# A nanobody on the helical face of an archaeal phosphatase-domain protein

The binder covers a largely helical surface of an archaeal protein that contains a tyrosine-specific protein phosphatase domain. One helix offers acidic and polar side chains, and a more hydrophobic patch lies beside it. The binder is a nanobody with three binding loops, CDR1 to CDR3. All structures and binding effects here are inferred by computation, not observed in experiments.

Target: MELPLSTTVKAGNWHLDPAEVVEGSLWYGSAPGYDELVALKARLGSSLAIVDLTHNREEQESCKKLGITYDERTPSIEESYAPIPLSKLKLVAQIVDDNIQSGRKVLLHCTAGLGRSPTFAAAYLVHCGLSLSEAKERVTRDRPVWKGKDAAYAGSLEEFAKIQELTRSTF

Starting nanobody: QVQLQESGGGLVQPGGSLRLSCAASGFTDRINYLRWYRQAPGEEREFVAFIRLIDGYTNYADSVKGRFTISRDNGKNTLYLQMNSLKPEDTAVYFCVASRNPFETSWGQGTQVTVSS

Computed backbone of the complex, before any changes:
Amino acid sequence: MELPLSTTVKAGNWHLDPAEVVEGSLWYGSAPGYDELVALKARLGSSLAIVDLTHNREEQESCKKLGITYDERTPSIEESYAPIPLSKLKLVAQIVDDNIQSGRKVLLHCTAGLGRSPTFAAAYLVHCGLSLSEAKERVTRDRPVWKGKDAAYAGSLEEFAKIQELTRSTF
Amino acid sequence: QVQLQESGGGLVQPGGSLRLSCAASGFTDRINYLRWYRQAPGEEREFVAFIRLIDGYTNYADSVKGRFTISRDNGKNTLYLQMNSLKPEDTAVYFCVASRNPFETSWGQGTQVTVSS
């Protein structure tokens, strides 16, 4: 199944379309306005879920009105370009994973889609077992501008990748 | 390579109960989620429930919340779905699903549940 986001998600004020980083399951990008939420809902249906790194109350109310899943467990991540705590990288990755494992199609977003959300998208891919190099390649394929890749965020991702190798689960 | 085998399906009257089981074998050491999906004739597969193995957190589709319970045996490779207050719309093939991540997912063969008077 394919779900191209190009023309449908261009409704409203987005400069760039969300980037698809897990086929059919995960996109990251900038904050959707009401028109973008309507377009996303029309395209993805009731399976759409929002993971909002900015904790925007107006967006949360819009999602409620539109019947869009808004995952309230998502922590607010301030755009500071300081190192991101590994616990927040892990928490957001788990929230994204829970939604995907529930059959949902996830938009992970911050304000501009240039710093926080590509960083957390890369962290999710590392959580899934991709190398950091592979994660960076996927994150930059359709949205090449990533303000955090050469700053403190890169160090946070490198530490996260090491910790992910040490984390195991049993059946 | 994880192998999954469902059992416990059958014919049941509305309001009745069934308990589905799923035995997992093979390389199970990296599974993060065990899930149940279902598929009614002519429909797409639909999420029913998951259990996250690291901490036991569970989640349910709204359509089954309060009626179905996902669980597993301690120390065993067996997943369960207790289905209570069954309705005709619960009629479907039920699949056990094991996932490490979205890229590494294994499906069982399915077991038929039919809810009919």
């Amino acid at each position: 199944m394919e779900l191209p986001l190009s023309t449908t998600v261009k409704a409203g004020n987005w400069h760039l379309d969300p980037a698809e980083v897990v086929e059919g399951s995960l996109w990251y990008g900038s904050a959707p306005g009401y028109d973008e939420l309507v377009a996303l809902k029309a395209r993805l249906g009731s399976s759409l879920a929002i993971v909002d790194l900015t904790h925007n109350r107006e967006e949360q109310e819009s999602c409620k009105k539109l019947g869009i899943t808004y995952d309230e467990r998502t922590p607010s991540i301030e755009e500071s370009y300081a190192p991101i705590p590994l616990s927040k990288l892990k928490l957001v990755a788990q929230i994204v994973d829970d939604n995907i494992q529930s059959g949902r199609k996830v938009l992970l977003h911050c304000t501009a889609g240039l710093g926080r959300s590509p960083t957390f998208a890369a962290a999710y891919l590392v959580h899934c077992g991709l190398s950091l190099s592979e994660a960076k390649e996927r994150v930059t394929r359709d949205r090449p501008v990533w303000k955090g890749k050469d700053a403190a965020y890169a160090g946070s991702l490198e530490e996260f990748a090491k910790i992910q190798e040490l984390t195991r689960s049993t059946f | 390579q994880v192998q999954l085998q469902e059992s416990g399906g059958g014919l049941v009257q509305p309001g009745g109960s069934l308990r589905l089981s799923c035995a997992a074998s093979g390389f199970t050491d990296r599974i993060n989620y065990l899930r149940w999906y279902r598929q009614a004739p002519g429909e797409e597969r639909e999420f029913v429930a998951f259990i996250r193995l690291i901490d036991g957190y569970t989640n349910y589709a709204d359509s089954v919340k309060g009626r179905f319970t996902i669980s597993r045996d301690n120390g065993k490779n067996t997943l369960y779905l207790q289905m209570n207050s069954l309705k005709p719309e619960d009629t479907a093939v039920y699949f056990c699903v094991a996932s490490r991540n979205p890229f590494e997912t294994s499906w069982g063969q399915g077991t038929q549940v039919t809810v009919s008077s």

Numbering runs sequentially along each chain, without an antibody scheme. At the outset, CDR1, CDR2 and part of the framework meet the target helix from Gln94 to Ser102, while CDR3 reaches the patch around target Val22 and Cys128. Every mutation is in the binder, and each mutant is compared with the parent sequence, the best design so far.

## The acidic helix and the hydrophobic patch

The first mutant is p.Asn32Arg + p.Arg52Pro. Binder Asn32 in CDR1 has no lasting contact. Binder Arg52 in CDR2 forms a salt bridge with target Asp98, rests against Gln94 and lies near the positive Arg73. The pair makes for a far worse predicted binder, with no reliable placement on the target. Proline cannot supply the salt bridge and may distort CDR2, though Arg32 could also contribute.

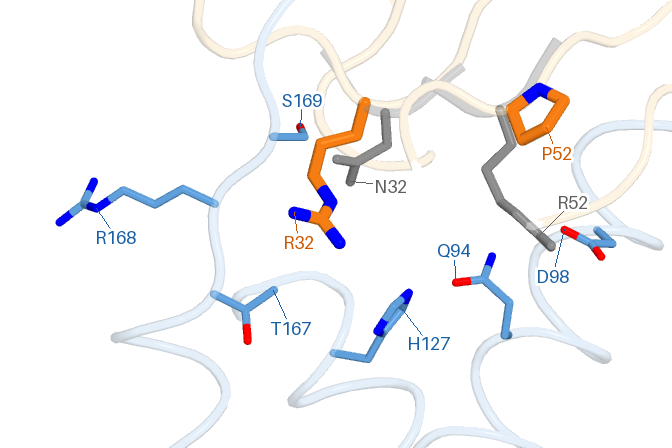
p.Asn32Arg + p.Arg52Pro overlaid on the parent pose near target Gln94, Asp98 and Arg168, with old side chains gray, new ones orange and target residues blue. These views use one predicted model apiece and draw its polar contacts as dashes; the text counts only contacts that most of the models share.

In CDR3, p.Pro102Val replaces a proline lying against target Ile100 and Tyr124. The mutant performs on par with the parent sequence in the prediction and is not kept. Valine touches target Val22 and Ile100, so one small hydrophobic side chain seems to stand in for another.

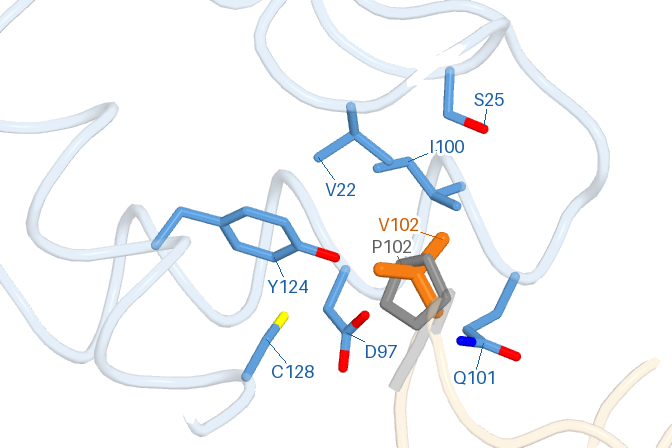
p.Pro102Val with target Val22, Ile100, Tyr124 and Cys128.

## CDR2 and the margins of the interface

p.Gly56Asp + p.Thr105Gln changes CDR2 and CDR3 positions that have no regular contact with the target. With both adopted, the target is predicted to be held more tightly, and this mutant becomes the parent sequence. Neither new side chain gains a contact, so the interface does not explain the improvement, and neither mutation can be credited alone.

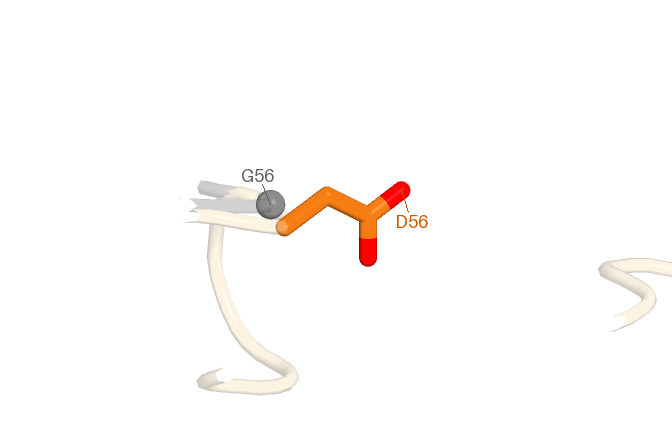
p.Gly56Asp, with no target residue near enough to draw.

p.Arg52Phe + p.Arg100Tyr replaces the arginine paired with target Asp98 and a CDR3 arginine near the similarly charged target Arg168. This makes for a far worse computed binder, whose docking is uncertain. Any relief of repulsion at binder position 100 may be outweighed by the missing salt bridge or by a disturbed CDR3.

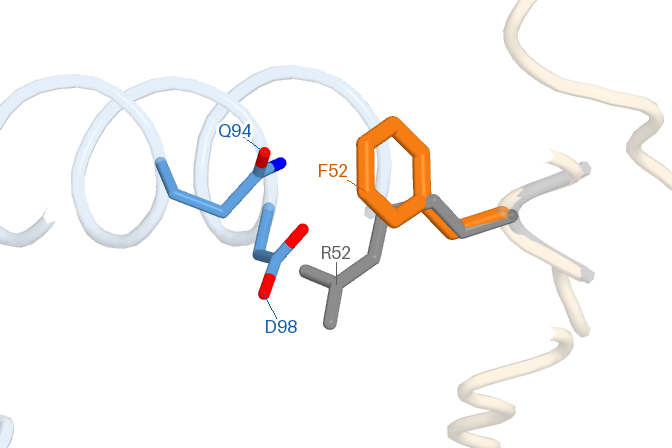
p.Arg52Phe overlaid on the parent pose beside target Gln94 and Asp98.

p.Leu53Thr alters a CDR2 residue that does not consistently reach the target. The mutant is modelled as level with the parent sequence, which stays. Threonine makes no contact either, suggesting that this position can accept a smaller, more polar side chain.

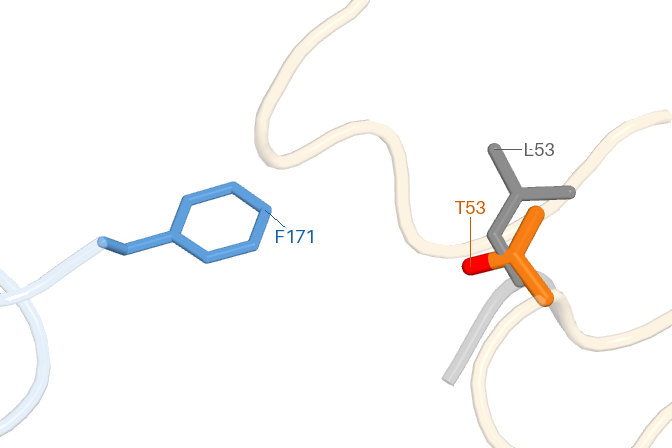
p.Leu53Thr near target Phe171.

## CDR1 and CDR2 along the polar helix

In p.Tyr33Thr + p.Tyr57Trp, the first tyrosine, in CDR1, hydrogen-bonds to target Gln94 and Asp98 and lies against Asp97 and Gln101. The second, in CDR2, only grazes target Arg73 and Asp98. Should the pair be adopted, the predicted hold is far weaker. Thr33 loses touch with the target, Trp57 meets target Gln101, and the binder shifts. It gains contacts with target Cys128, Glu165 and Phe171, but binder Arg35 loosens from Gln101 and binder Phe47 leaves Ser102. Threonine is probably too short to do the tyrosine's work, although the bulkier tryptophan may also displace the binder.

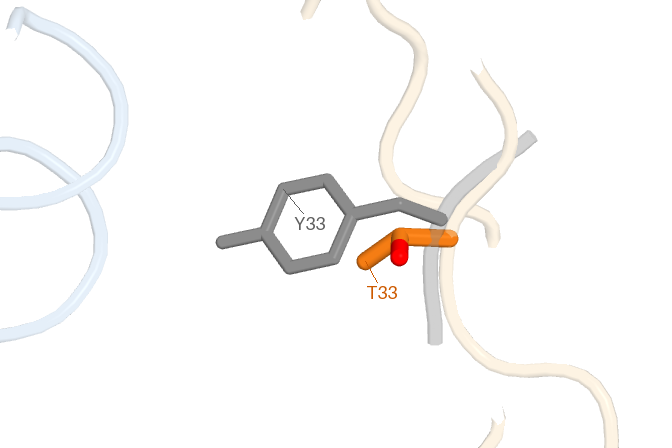
p.Tyr33Thr with the parent overlaid on the new pose and no target residue within drawing range.

p.Ile31Tyr + p.Leu53Phe puts aromatic rings at CDR1 and CDR2 positions without stable contacts. Predicted binding is essentially unchanged, and the parent sequence stays. Neither ring engages the target, so the added bulk appears to go unused.

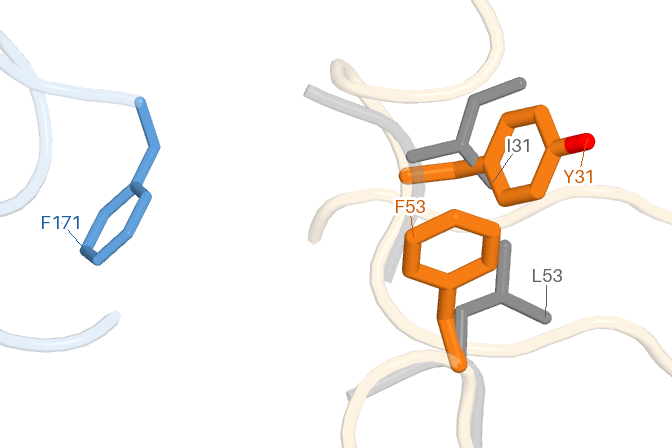
p.Ile31Tyr + p.Leu53Phe near target Phe171.

p.Arg35Thr + p.Arg52Glu removes the salt-bridging CDR2 arginine along with binder Arg35, which lies against target Gln101 and hydrogen-bonds to its side chain and backbone. The mutant performs far worse than the parent sequence in the prediction, and no dependable complex emerges. Threonine probably cannot reach Gln101, and glutamate would bring negative charge toward target Asp98. Either could account for the loss.

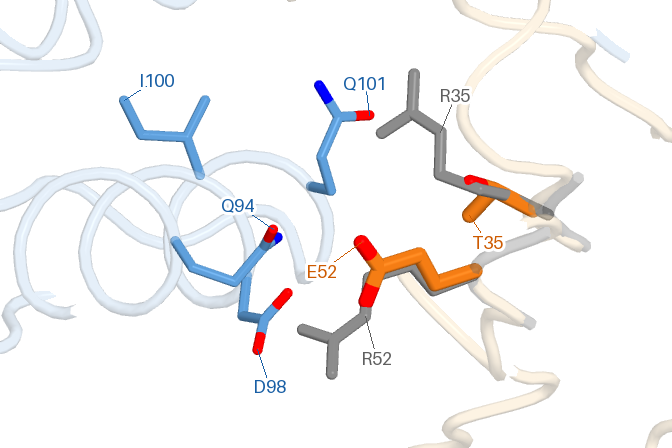
p.Arg35Thr + p.Arg52Glu overlaid on the parent pose with target Gln94, Asp98, Ile100 and Gln101.

p.Arg35Gly + p.Ser99Ala replaces two hydrogen-bond partners of target Gln101, one in CDR1 and one in CDR3. With these mutations, the target is expected to be held far more weakly. The binder moves, leaving Gly35 out of contact and Ala99 against target Phe171. Binder Tyr33 loses target Gln94 and Asp97, and binder Phe50 loses Ser102. The bonds to Gln101 plausibly help fix the whole binder's position.

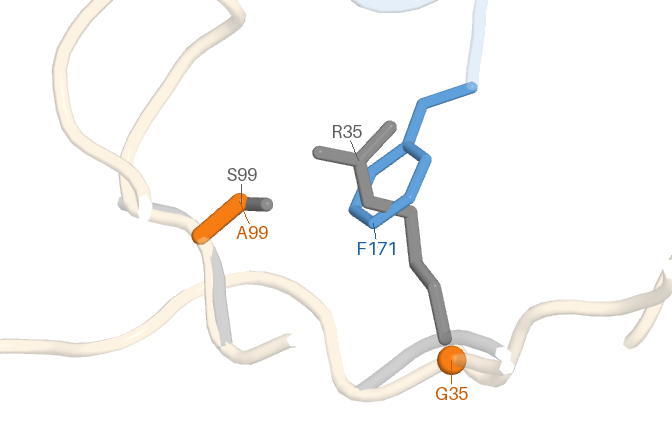
p.Arg35Gly + p.Ser99Ala near target Phe171, with the parent overlaid on the new pose.

## Around target Gln101, Asp98 and Arg168

p.Arg100Pro changes only the CDR3 arginine that sits near target Arg168. It makes for a far worse predicted binder. Proline has no contact of its own, and its neighbours suffer: binder Ser99 loses its hydrogen bond to target Gln101, and binder Pro102 leaves target Ile100. Proline's restricted backbone likely reshapes the loop, costing more than any relief of repulsion returns.

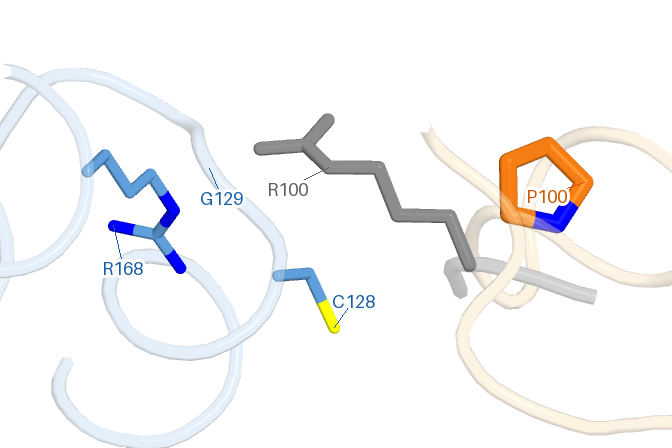
p.Arg100Pro with target Cys128, Gly129 and Arg168.

p.Thr28Lys + p.Arg35His changes a CDR1 threonine that is clear of the target and the arginine bonded to target Gln101. The mutant is computed to perform worse than the parent sequence. Lys28 stays clear, while His35 keeps the same kinds of contact with Gln101, so the contacts do not explain the decline. Histidine may bond with poorer geometry, or the lysine may be responsible.

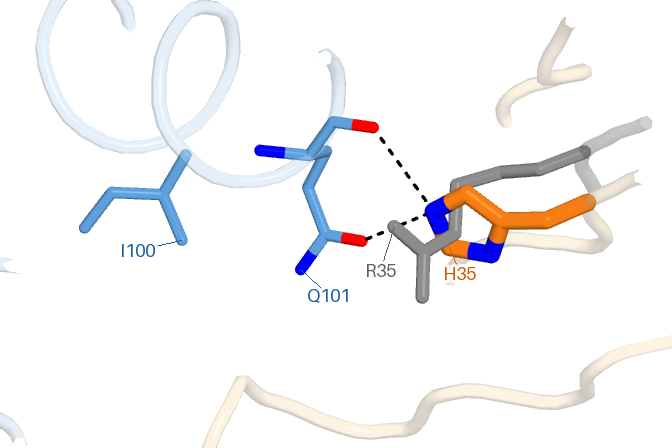
p.Arg35His beside target Ile100 and Gln101.

p.Arg52Asp + p.Leu53Met replaces the partner of target Asp98 and the non-contacting leucine next to it. Should both be adopted, the modelled hold is far weaker, and the binder's placement becomes unreliable. Binder position 53 has tolerated threonine and phenylalanine, which points toward Asp52 and its likely repulsion from target Asp98. Every replacement of Arg52 fares very poorly, though each comes with a second mutation.

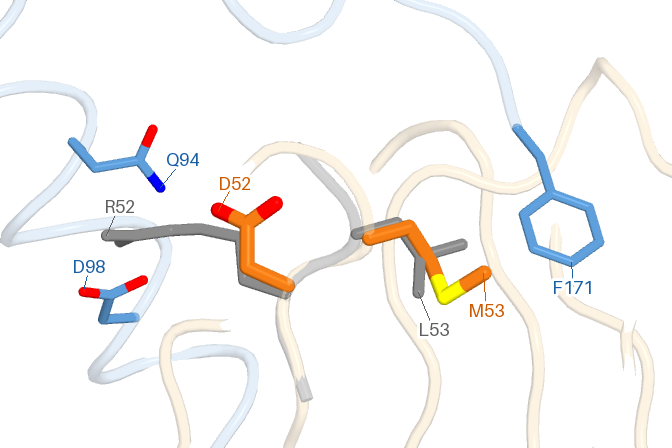
p.Arg52Asp + p.Leu53Met overlaid on the parent pose with target Gln94, Asp98 and Phe171.

p.Tyr57Arg replaces the CDR2 tyrosine that brushes target Arg73 and Asp98. The result is a far worse predicted binder. Arg57 does form salt bridges with target Asp97 and Asp98, but binder Tyr33 loses its hydrogen bond to Gln94, binder Arg35 loses its bond to the Gln101 backbone, and binder Arg52 no longer lies near Arg73. As may also happen with tryptophan here, a new contact seems to come at the expense of the established network.

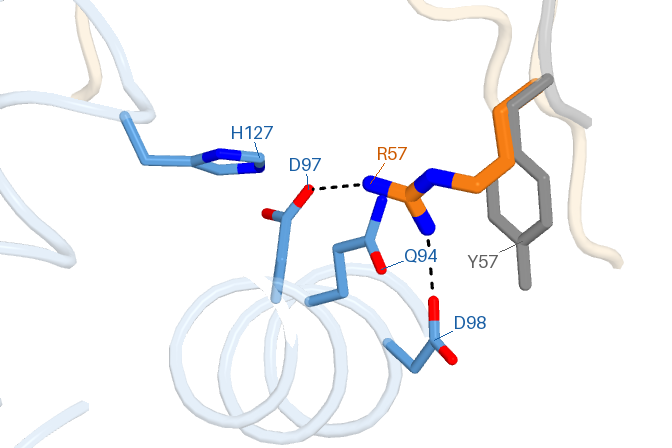
p.Tyr57Arg with target Gln94, Asp97 and Asp98, the parent overlaid on the new pose.

p.Leu34His + p.Leu53Ile changes CDR1 and CDR2 leucines that lack persistent target contacts. In the prediction, the mutant performs worse than the parent sequence. Neither replacement touches the target, so any explanation is indirect. Binder position 34 lies between Tyr33 and Arg35, where a nanobody side chain usually points into the core, and a polar histidine could unsettle that support.

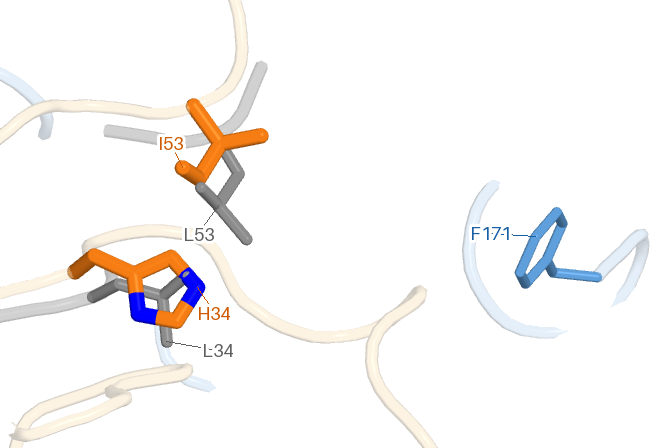
p.Leu34His + p.Leu53Ile near target Phe171.

## CDR3 and the rim of the site

p.Arg100Asp + p.Pro102Asn reverses the charge near target Arg168 and replaces a proline that, in this parent, touches target Val22, Ile100, Tyr124 and Cys128. With the pair adopted, the target is predicted to be held far more weakly, with no trustworthy arrangement of the complex. Aspartate might attract Arg168, but polar asparagine is a poor match for the hydrophobic patch, and either mutation could alter the loop's shape.

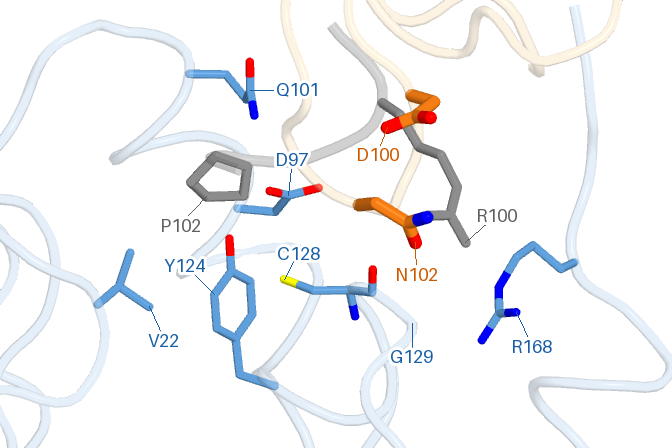
p.Arg100Asp + p.Pro102Asn overlaid on the parent pose with target Val22, Tyr124, Cys128 and Arg168.

p.Arg30Leu + p.Asn59Tyr replaces a CDR1 arginine near target Arg168 and a CDR2 asparagine hydrogen-bonded to target Ser102. Computed binding is about the same, and the parent sequence stays. Leu30 makes no contact, while Tyr59 rests against target Ser102 and hydrogen-bonds to Arg104. This looks like an even exchange of contacts, with no evident net reward for removing the like charge.

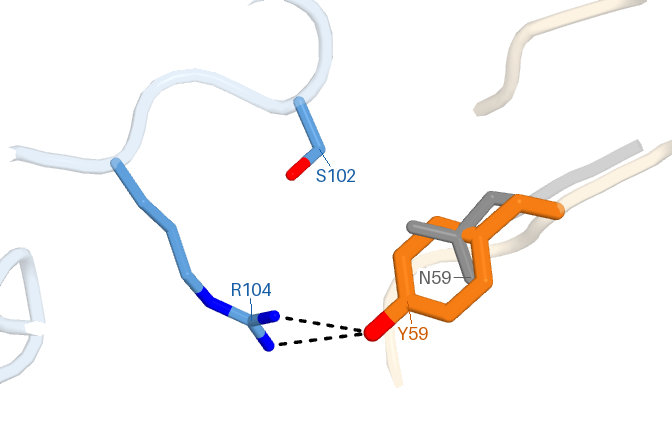
p.Asn59Tyr with target Ser102 and Arg104.

p.Pro102Val returns, now in the parent carrying Asp56 and Gln105, where the proline touches target Val22, Ile100, Tyr124 and Cys128. The mutant is predicted to perform better and becomes the parent sequence. Valine again meets only target Val22 and Ile100, so added contact does not explain the gain. It may let CDR3 settle more comfortably, but its earlier neutral result suggests that the benefit is modest or depends on the background.

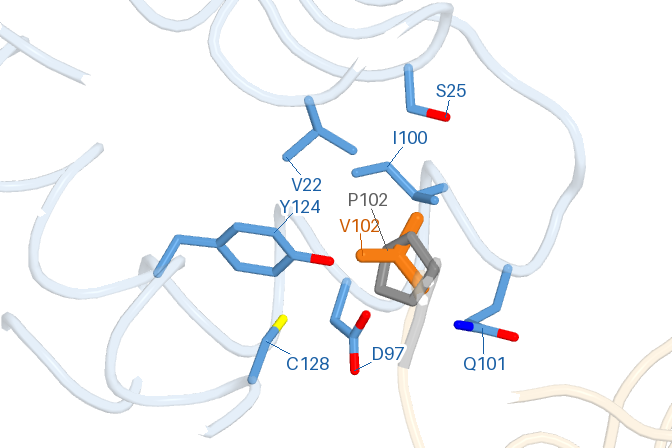
p.Pro102Val among target Val22, Ile100, Tyr124 and Cys128.

p.Asn101Trp + p.Phe103Pro changes the residues flanking that valine. Binder Asn101 touches target Cys128 and hydrogen-bonds to its backbone, and binder Phe103 lies against target Val22, Cys128, Leu130 and Arg138. Should the pair be adopted, the expected hold is far weaker, and the binder has no clear resting position. Tryptophan may be too large to preserve the hydrogen bond, and proline cannot cover the surface that phenylalanine does. Their effects cannot be separated.

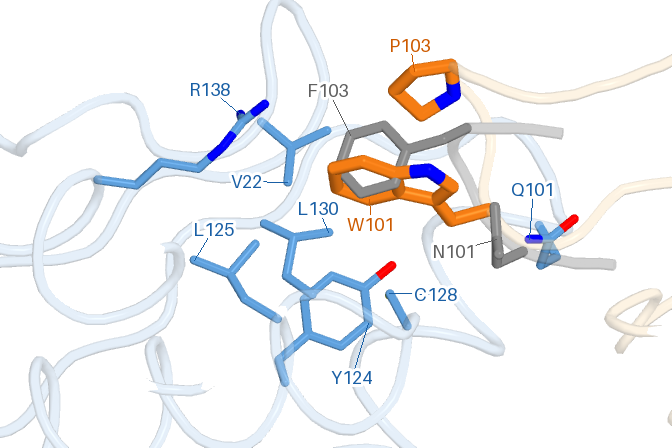
p.Asn101Trp + p.Phe103Pro overlaid on the parent pose with target Val22, Cys128, Leu130 and Arg138.

## The whole interface

The best design carries p.Gly56Asp + p.Pro102Val + p.Thr105Gln. It is predicted to bind far better than the starting nanobody, and its interface is modelled with confidence. The central contacts persist. At the edge, binder Asn32 hydrogen-bonds to target Ser169, and binder Leu34, Leu53 and Asn77 touch target Phe171.

Final nanobody: QVQLQESGGGLVQPGGSLRLSCAASGFTDRINYLRWYRQAPGEEREFVAFIRLIDDYTNYADSVKGRFTISRDNGKNTLYLQMNSLKPEDTAVYFCVASRNVFEQSWGQGTQVTVSS

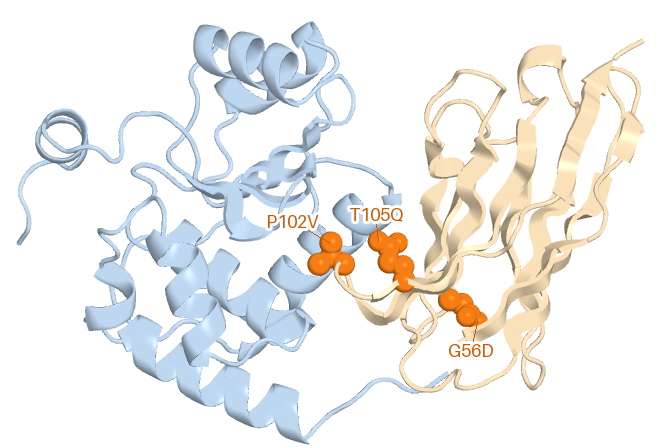
The final complex, with the target pale blue, the binder pale orange and the side chains that differ from the start as orange spheres.

Along the polar helix, the predictions favor a long, positive side chain at binder position 52 to pair with target Asp98, and tyrosine at 33 to hydrogen-bond to Asp97 and Asp98. Target Gln101 is best served by the hydrogen bonds of binder Arg35 and Ser99, with binder Phe47 and Phe50 covering Gln101 and Ser102. Much of this evidence comes from paired mutations, so individual contributions remain uncertain.

At the hydrophobic patch, they favor a small nonpolar residue at binder position 102, with valine preferred in the final background. It is flanked by Asn101, which bonds to the target Cys128 backbone, and the broad ring of Phe103. Binder Asp56 and Gln105 are favored as a pair for reasons the contacts do not reveal, while positions 30, 31, 53 and 59 allow some variation.

The predictions argue against acidic or uncharged residues at binder position 52, short side chains at 33 or 35, arginine at 57, proline at 100, and probably polar residues at 34 or 102. On this surface, they favor preserving the network around target Asp98 and Gln101 over adding a salt bridge or removing a nearby like charge.